User: The target is the Sigma D regulator: MLENCKNAQERWGGVSQIIDRWLHSRQLLLVSFCHLSEKKEIADGDKEAEAGVRTLCQQLVDYISAGHFEIYDQLIQEGQAFGDAEGLQQAKSLYREIDATTDIAVDFNDKYQETDDLESLSKDLSELGVALETRFAAEDRMIDTLHTAHKNQLA
The starting minibinder is: EDAMDVALILFLRAFFREAELGTRSEETEEALDSFIKSLAERPGAIDERILREHWEKIKRGEIRSVREFAERLLASGGPKSERFRRLLERLARE

Folding the sequences together gives this model.
Amino acid sequence: MLENCKNAQERWGGVSQIIDRWLHSRQLLLVSFCHLSEKKEIADGDKEAEAGVRTLCQQLVDYISAGHFEIYDQLIQEGQAFGDAEGLQQAKSLYREIDATTDIAVDFNDKYQETDDLESLSKDLSELGVALETRFAAEDRMIDTLHTAHKNQLA
Amino acid sequence: EDAMDVALILFLRAFFREAELGTRSEETEEALDSFIKSLAERPGAIDERILREHWEKIKRGEIRSVREFAERLLASGGPKSERFRRLLERLARE
């Protein structure tokens, strides 16, 4: 049974609001990522960089957790509600692409959430950035397939 | 390795997504303006004039996706970095 929504248009709009909040959290993550990427040299004891990487780690965990525990499930449920077998089949491949980037994000968070050793940060940010680009592209395709495409089918 | 090249792509993807959803934010645009200025100052980066021209086209809606941005940037000679070139080539196939 769908949530306490009254009709398909209300359900679709509710999922849109959830997605919008999630993508806002992605934007916050990206601003933090880009700010750290601009630092040319990180000296021992750079408290600004230490605070920035802590912020990035928290934002990363929040973003990935919301995707894993809420967003992907909402998209799958919508595809099921619309009887979108083709979209659901494509989502399987996209989920595998997303999942393939998770270890890199988790490893980054594990390394930096409690350490003050930022010697490898520039290299690790680059690796994380490539993983995030892959992840976000697959997530955007999943949204397009399982949510945006259904707007024209609202009855 | 320098993360700025991939950071540009991530920023642009966010900008295009917000524009597509009708939720463009001044915060994203301002952050991207600042980031592009910083990137253009890096030795061996993309030619500043080319980067600024493409960014203006993006803001005007003349370039509307990461794929289109990648195609145009590669046609203009592209970056010196082999990693960034490979990233753009992958994006151009989207």
């Amino acid at each position: 049974m769908l949530e306490n929504c009254k009709n398909a248009q209300e359900r679709w709009g509710g999922v849109s609001q959830i997605i919008d909040r999630w993508l806002h959290s992605r934007q916050l993550l990206l601003v933090s990522f880009c700010h750290l990427s601009e630092k040319k040299e990180i000296a021992d004891g750079d408290k600004e960089a230490e605070a920035g990487v802590r912020t990035l780690c928290q934002q990363l965990v929040d973003y990935i957790s919301a995707g894993h525990f809420e967003i992907y499930d909402q998209l799958i449920q919508e595809g099921q509600a619309f009887g979108d077998a083709e979209g659901l089949q494509q989502a399987k491949s996209l989920y595998r692409e997303i999942d393939a980037t998770t270890d890199i994000a988790v490893d980054f968070n594990d390394k930096y959430q409690e350490t003050d050793d930022l010697e490898s940060l520039s290299k690790d940010l680059s690796e994380l950035g490539v993983a995030l680009e892959t992840r976000f592209a697959a997530e955007d395709r999943m949204i397009d397939t399982l949510h945006t495409a259904h707007k024209n089918q609202l009855a | 390795e320098d993360a700025m090249d991939v950071a540009l792509i991530l920023f642009l993807r966010a900008f295009f997504r917000e524009a597509e959803l009708g939720t463009r934010s001044e915060e994203t645009e301002e952050a991207l303006d600042s980031f592009i200025k910083s990137l253009a100052e890096r030795p061996g980066a993309i030619d500043e004039r080319i980067l600024r021209e493409h960014w203006e086209k993006i803001k005007r809606g003349e370039i509307r996706s990461v794929r289109e941005f990648a195609e145009r940037l590669l046609a203009s000679g592209g970056p010196k970095s082999e990693r960034f070139r490979r990233l753009l080539e992958r994006l151009a196939r989207e």
All structures and binding effects here are predicted, not measured.

Binder Leu10, in helix 1, nestles against target Leu30, Phe33, Leu132, Glu133 and Phe136, while binder Glu20 lies near the like-charged target Asp144. Is the L10V, E20R mutant a gain or a loss for binding?

Model: Seemingly a large loss, with no reliable binding pose predicted. Valine may be too short for that mostly hydrophobic patch, though either replacement could be responsible.

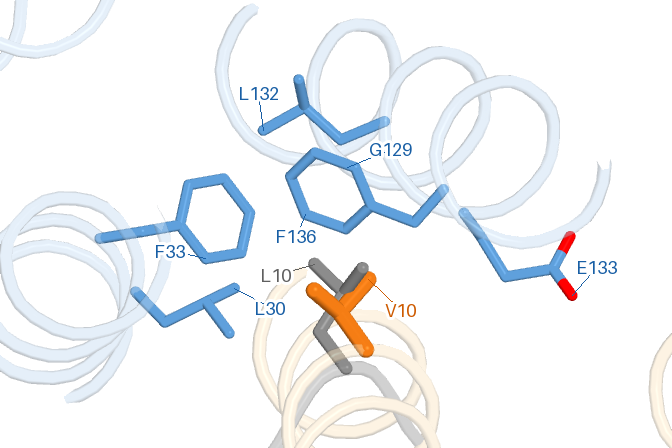
L10V near target Leu30, Phe33 and Phe136, with the old side chain gray, the new orange and target residues blue. Throughout, dashed lines are the polar contacts of just the one model drawn; only those that persist from model to model count as bonds in the text.

User: Met4 in helix 1 touches target Ser37 and Glu38; Val66 in helix 4 has no lasting target contact. In which direction do M4S and V66P push binding?

Model: Upward, by prediction, making this the best design so far. Neither new residue engages the target, so the contacts don't explain the gain.

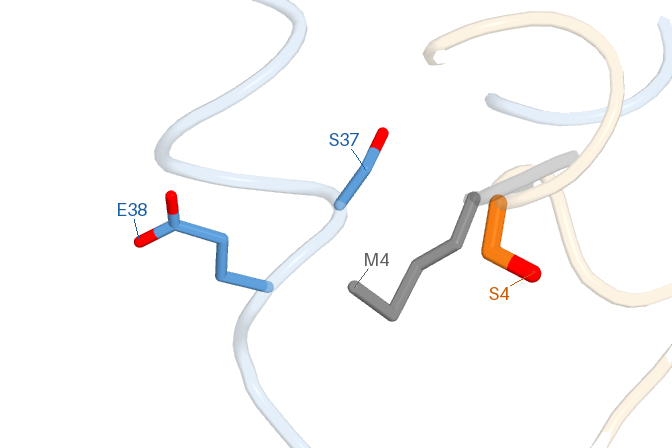
M4S beside target Ser37 and Glu38.

User: In helix 1, Ile9 grazes target Glu133 and Glu18 grazes target Gln27. Do I9E and E18Q hurt binding?

Model: Yes, predicted binding suffers badly, and no convincing pose emerges. A carboxylate at position 9 may repel target Glu133.

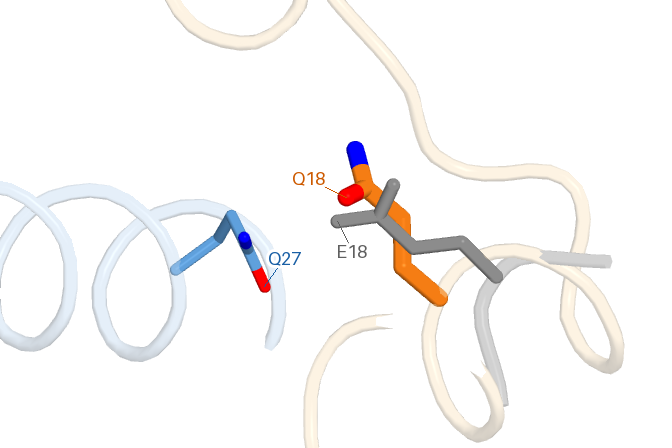
E18Q beside target Gln27.

User: Ser34 in helix 2 brushes target Glu38, and Arg90 in helix 5 forms a salt bridge with target Glu133. Is S34A with R90L a gain or a loss?

Model: A predicted loss. Neither new residue keeps a target contact, and losing the salt bridge may outweigh the packing gained elsewhere.

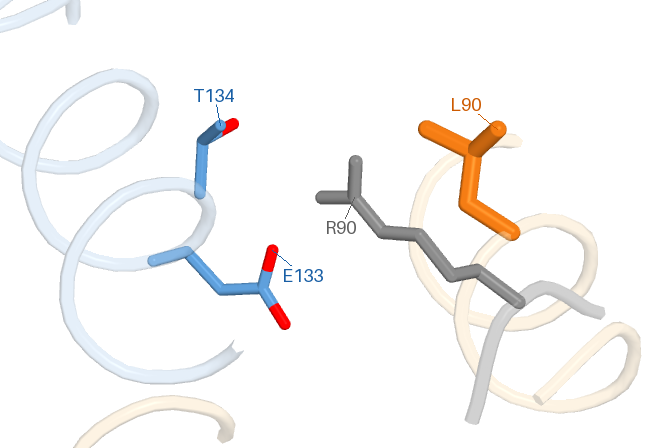
R90L near target Glu133 and Thr134.

User: Loop residue Ala3 touches target Leu125 and Ser126; Arg17 in helix 1 pairs with target Asp140 and Asp144. Which way do A3Y and R17K push binding?

Model: Upward in the predictions, so both join the best design so far. Tyr3 adds packing against target Phe33, Ser37 and Ser122, and hydrogen-bonds to the backbone of Leu36 and Ser37. Lys17 rests against target Asp140 and keeps the Asp144 salt bridge. Tyrosine plausibly fills unused space while anchoring its hydroxyl, although lysine may also contribute.

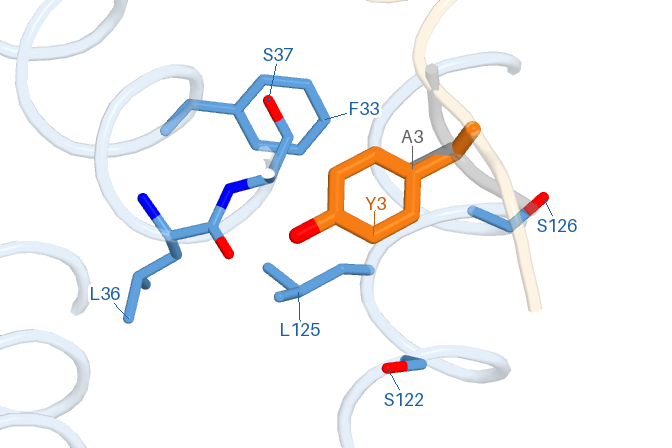
A3Y among target Phe33, Leu36, Ser37 and Leu125.

User: Phe11 in helix 1 lies against target Val31 and Cys34, and Lys17 pairs with target Asp144. Do F11Y and K17R hurt binding?

Model: Yes, the computed drop is large. Arg17 regains its bridge to target Asp140, but Tyr11 loses target Val31. That nonpolar spot may accommodate a hydroxyl poorly.

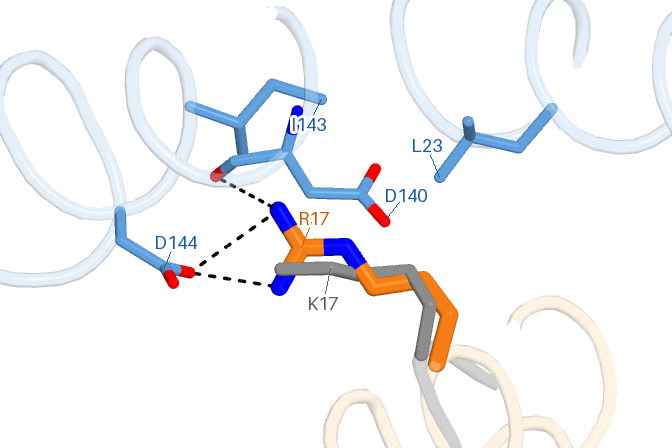
K17R near target Asp140, Ile143 and Asp144.

User: Suppose K17R comes with P79A instead, at a loop proline with no persistent target contact. Gain or loss?

Model: A predicted loss, though less severe. Arg17 bridges both target aspartates and Ala79 stays unengaged, but binder Arg13 loses target Phe136 and Ala137, and binder Phe35 loses target Cys34. Together, these mutants suggest that arginine disturbs nearby packing here and that F11Y carries its own cost.

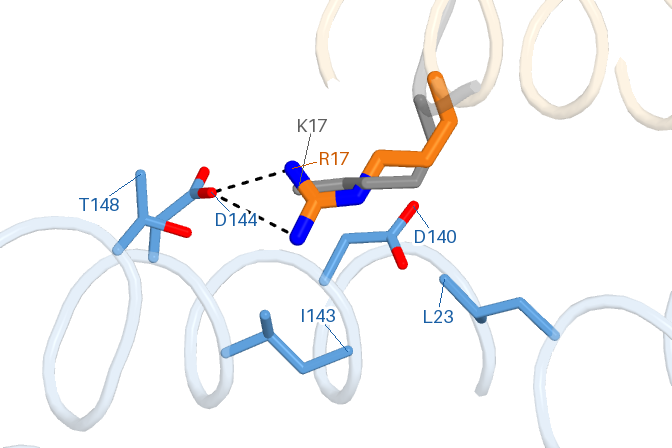
K17R with target Asp140, Ile143, Asp144 and Thr148.

User: Loop residue Thr23 just reaches target Asp20; His54 in helix 3 makes no regular target contact. Where do T23I and H54T push binding?

Model: Upward, as modelled, and both enter the best design so far. Ile23 settles against target Asp20, while Thr54 stays off the interface. The larger side chain at 23 may fit more snugly, but its effect isn't isolated.

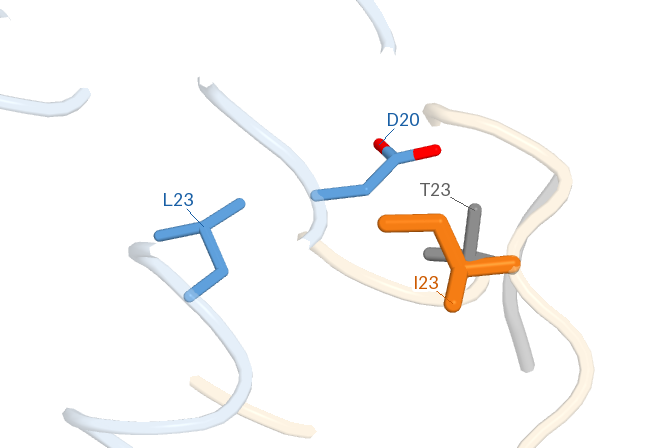
T23I beside target Asp20 and Leu23.

User: Tyr3 holds target Phe33 and the nearby backbone, while the binder's terminal Glu94 sits near target Glu133. Do Y3Q and E94G hurt binding?

Model: Yes, predicted binding falls sharply, even with that like charge removed. Gly94 makes no lasting contact. Gln3 keeps target Ser37, Leu125 and Ser126 but loses Phe33 and the backbone hydrogen bonds, probably the main cost.

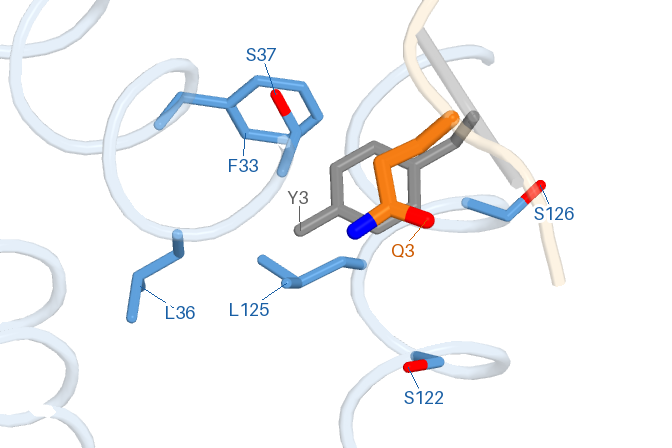
Y3Q among target Phe33, Leu36 and Ser37.

User: Is Y3L at that same site a gain or a loss when paired with I9V, where isoleucine leans on target Glu133?

Model: A large predicted loss. Val9 retains its contact, but Leu3 misses target Phe33 and the backbone hydrogen bonds, as glutamine does. Neither polarity nor hydrophobicity alone seems to replace tyrosine's ring and hydroxyl.

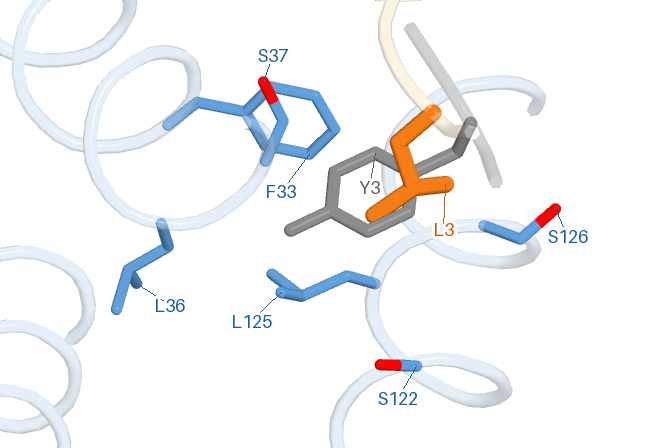
Y3L among target Phe33, Ser37 and Leu125.

User: Phe35 in helix 2 covers target Cys34 and Glu38, and Glu94 remains near target Glu133. In which direction do F35Q and E94A push binding?

Model: Steeply downward, by prediction. Gln35 keeps only target Cys34, Ala94 is unengaged, and binder Ser38 also loses target Glu38. The broad aromatic ring may help seat helix 2.

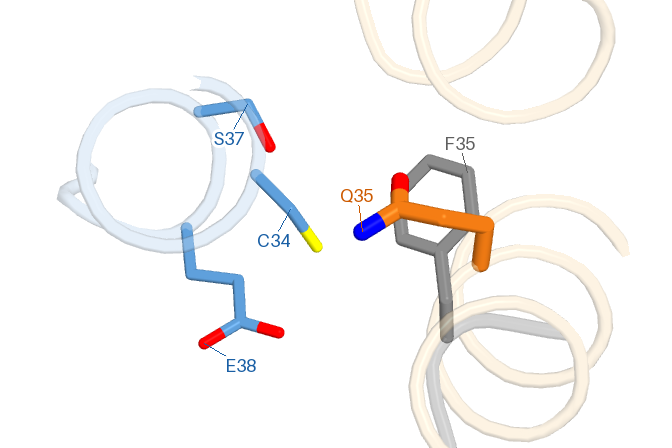
F35Q near target Cys34 and Glu38, with the old binder overlaid on the new pose.

User: Glu27 in helix 2 skims target His24 and Gln27; Arg83 in helix 5 hydrogen-bonds to target Ser126. Do E27R and R83E hurt binding?

Model: Yes, severely in the predictions, which give no dependable pose. Glutamate cannot donate arginine's hydrogen bond and may be unwelcome on this acidic surface, but either charge reversal could matter.

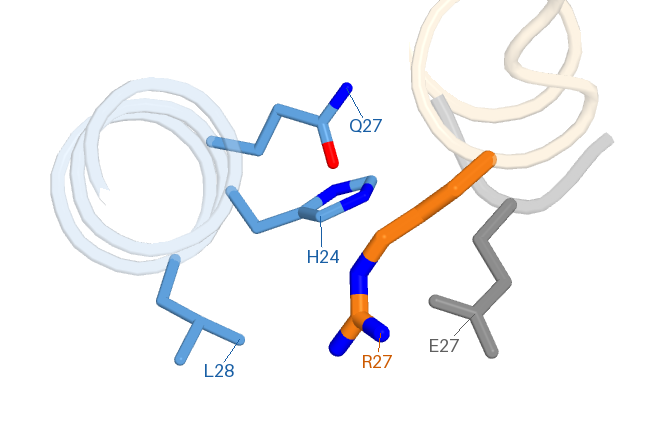
E27R near target His24, Gln27 and Leu28.

User: Ala7 in helix 1 sits against target Phe33, and Ser38 in helix 2 against target Glu38. Is A7H with S38A a gain or a loss?

Model: Seemingly a heavy loss, with the predicted placement left uncertain. Histidine may be too bulky for alanine's space, though S38A could share the blame.

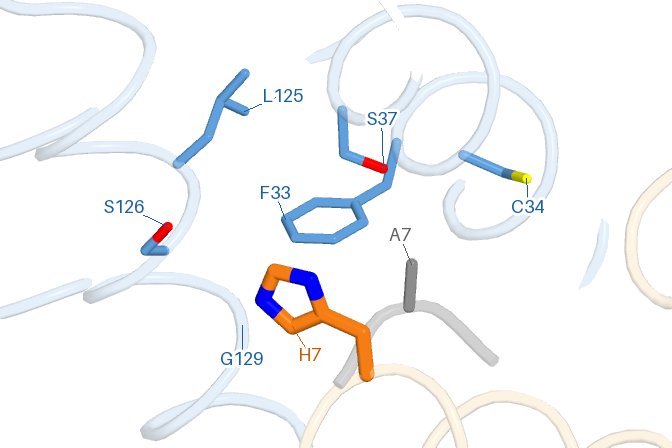
A7H near target Phe33, Cys34 and Ser37.

User: Lys17 now contacts target Asp140, Ile143 and Asp144, and Thr28 in helix 2 meets target Gln27. Which way do K17G and T28H push binding?

Model: Far downward, as computed, without a trustworthy pose. Glycine cannot form the salt bridge and may loosen helix 1, while histidine could crowd target Gln27.

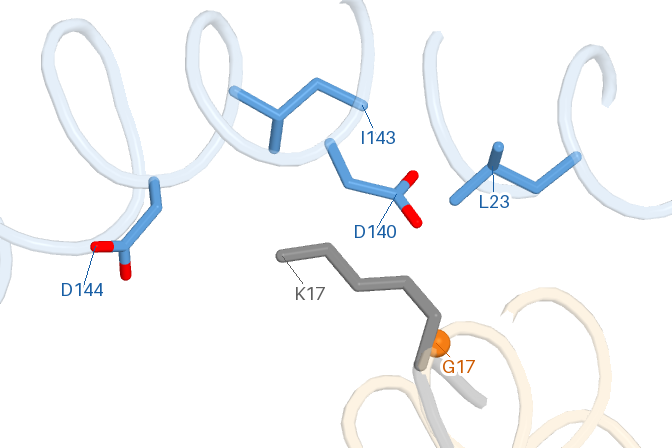
K17G near target Asp140, Ile143 and Asp144.

User: Arg90 now only brushes target Glu133 and Thr134, with Glu94 near the same glutamate. Do R90I and E94D hurt binding?

Model: Yes, the expected loss is large. Ile90 loses contact, and Asp94 only grazes target Arg141. Such light contacts explain little, but as with R90L, removing a positive charge near target Glu133 may be costly.

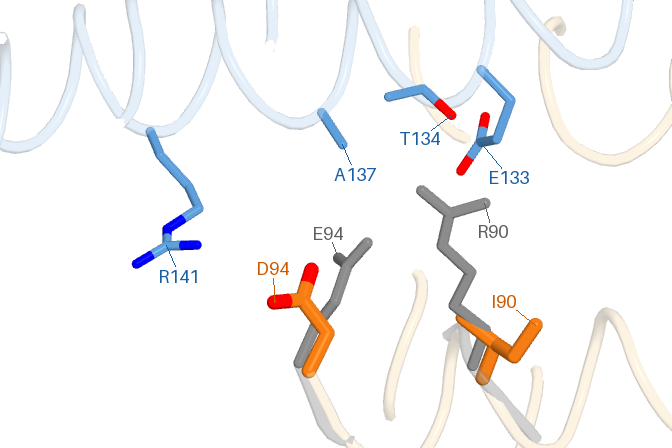
R90I and E94D near target Glu133, Thr134 and Arg141.

User: Leu10 still fills the patch around target Phe33, and Glu27 skims target His24 and Gln27. Is L10V with E27Q a gain or a loss?

Model: A large predicted loss. Binder Gln27 keeps the same light contacts, whereas Val10 retains target Leu30, Glu133 and Phe136 but loses Phe33, Gly129 and Leu132. Both L10V mutants suggest that leucine's reach matters.

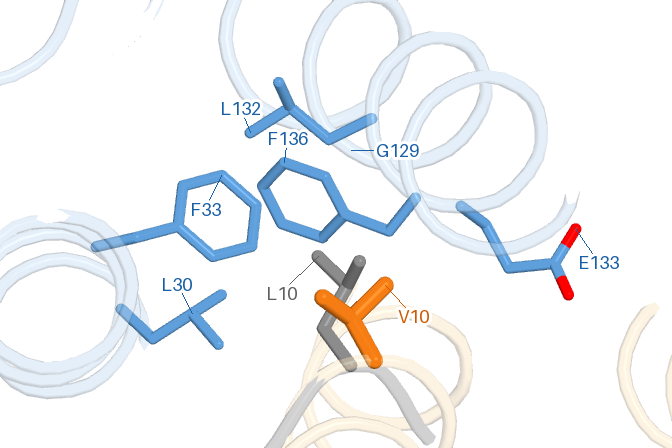
L10V among target Leu30, Phe33, Leu132 and Phe136.

User: Which design is best overall?

Model: The one carrying A3Y, M4S, R17K, T23I, H54T and V66P, which has a confidently modelled interface and is predicted to bind far better than the start: EDYSDVALILFLRAFFKEAELGIRSEETEEALDSFIKSLAERPGAIDERILRETWEKIKRGEIRSPREFAERLLASGGPKSERFRRLLERLARE

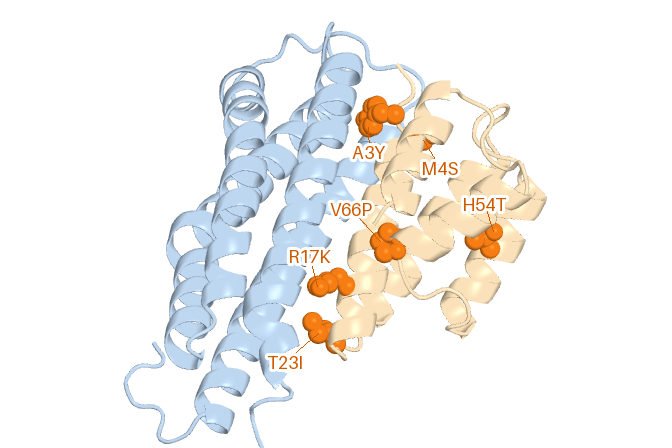
The final complex, with the target pale blue, the binder pale orange and changed side chains as orange spheres.

User: What does this target want from a binder?

Model: The predictions favor close packing around target Phe33 and Cys34: tyrosine at binder position 3 to reach the target backbone, a small residue at 7, leucine at 10, and phenylalanines at 11 and 35. They also favor positive charges facing the target's acids, with binder Arg13 and Arg90 near Glu133 and binder Lys17 near Asp140 and Asp144. At the edges, Ile23 against target Asp20 and Arg83 against target Ser126 appear worth keeping.

They disfavor shortening position 10, enlarging 7, removing the ring at 3 or 35, adding a hydroxyl at 11, using glycine at 17, or placing acids at 9 or 83. Because every mutant pairs two replacements, each of these preferences remains an inference.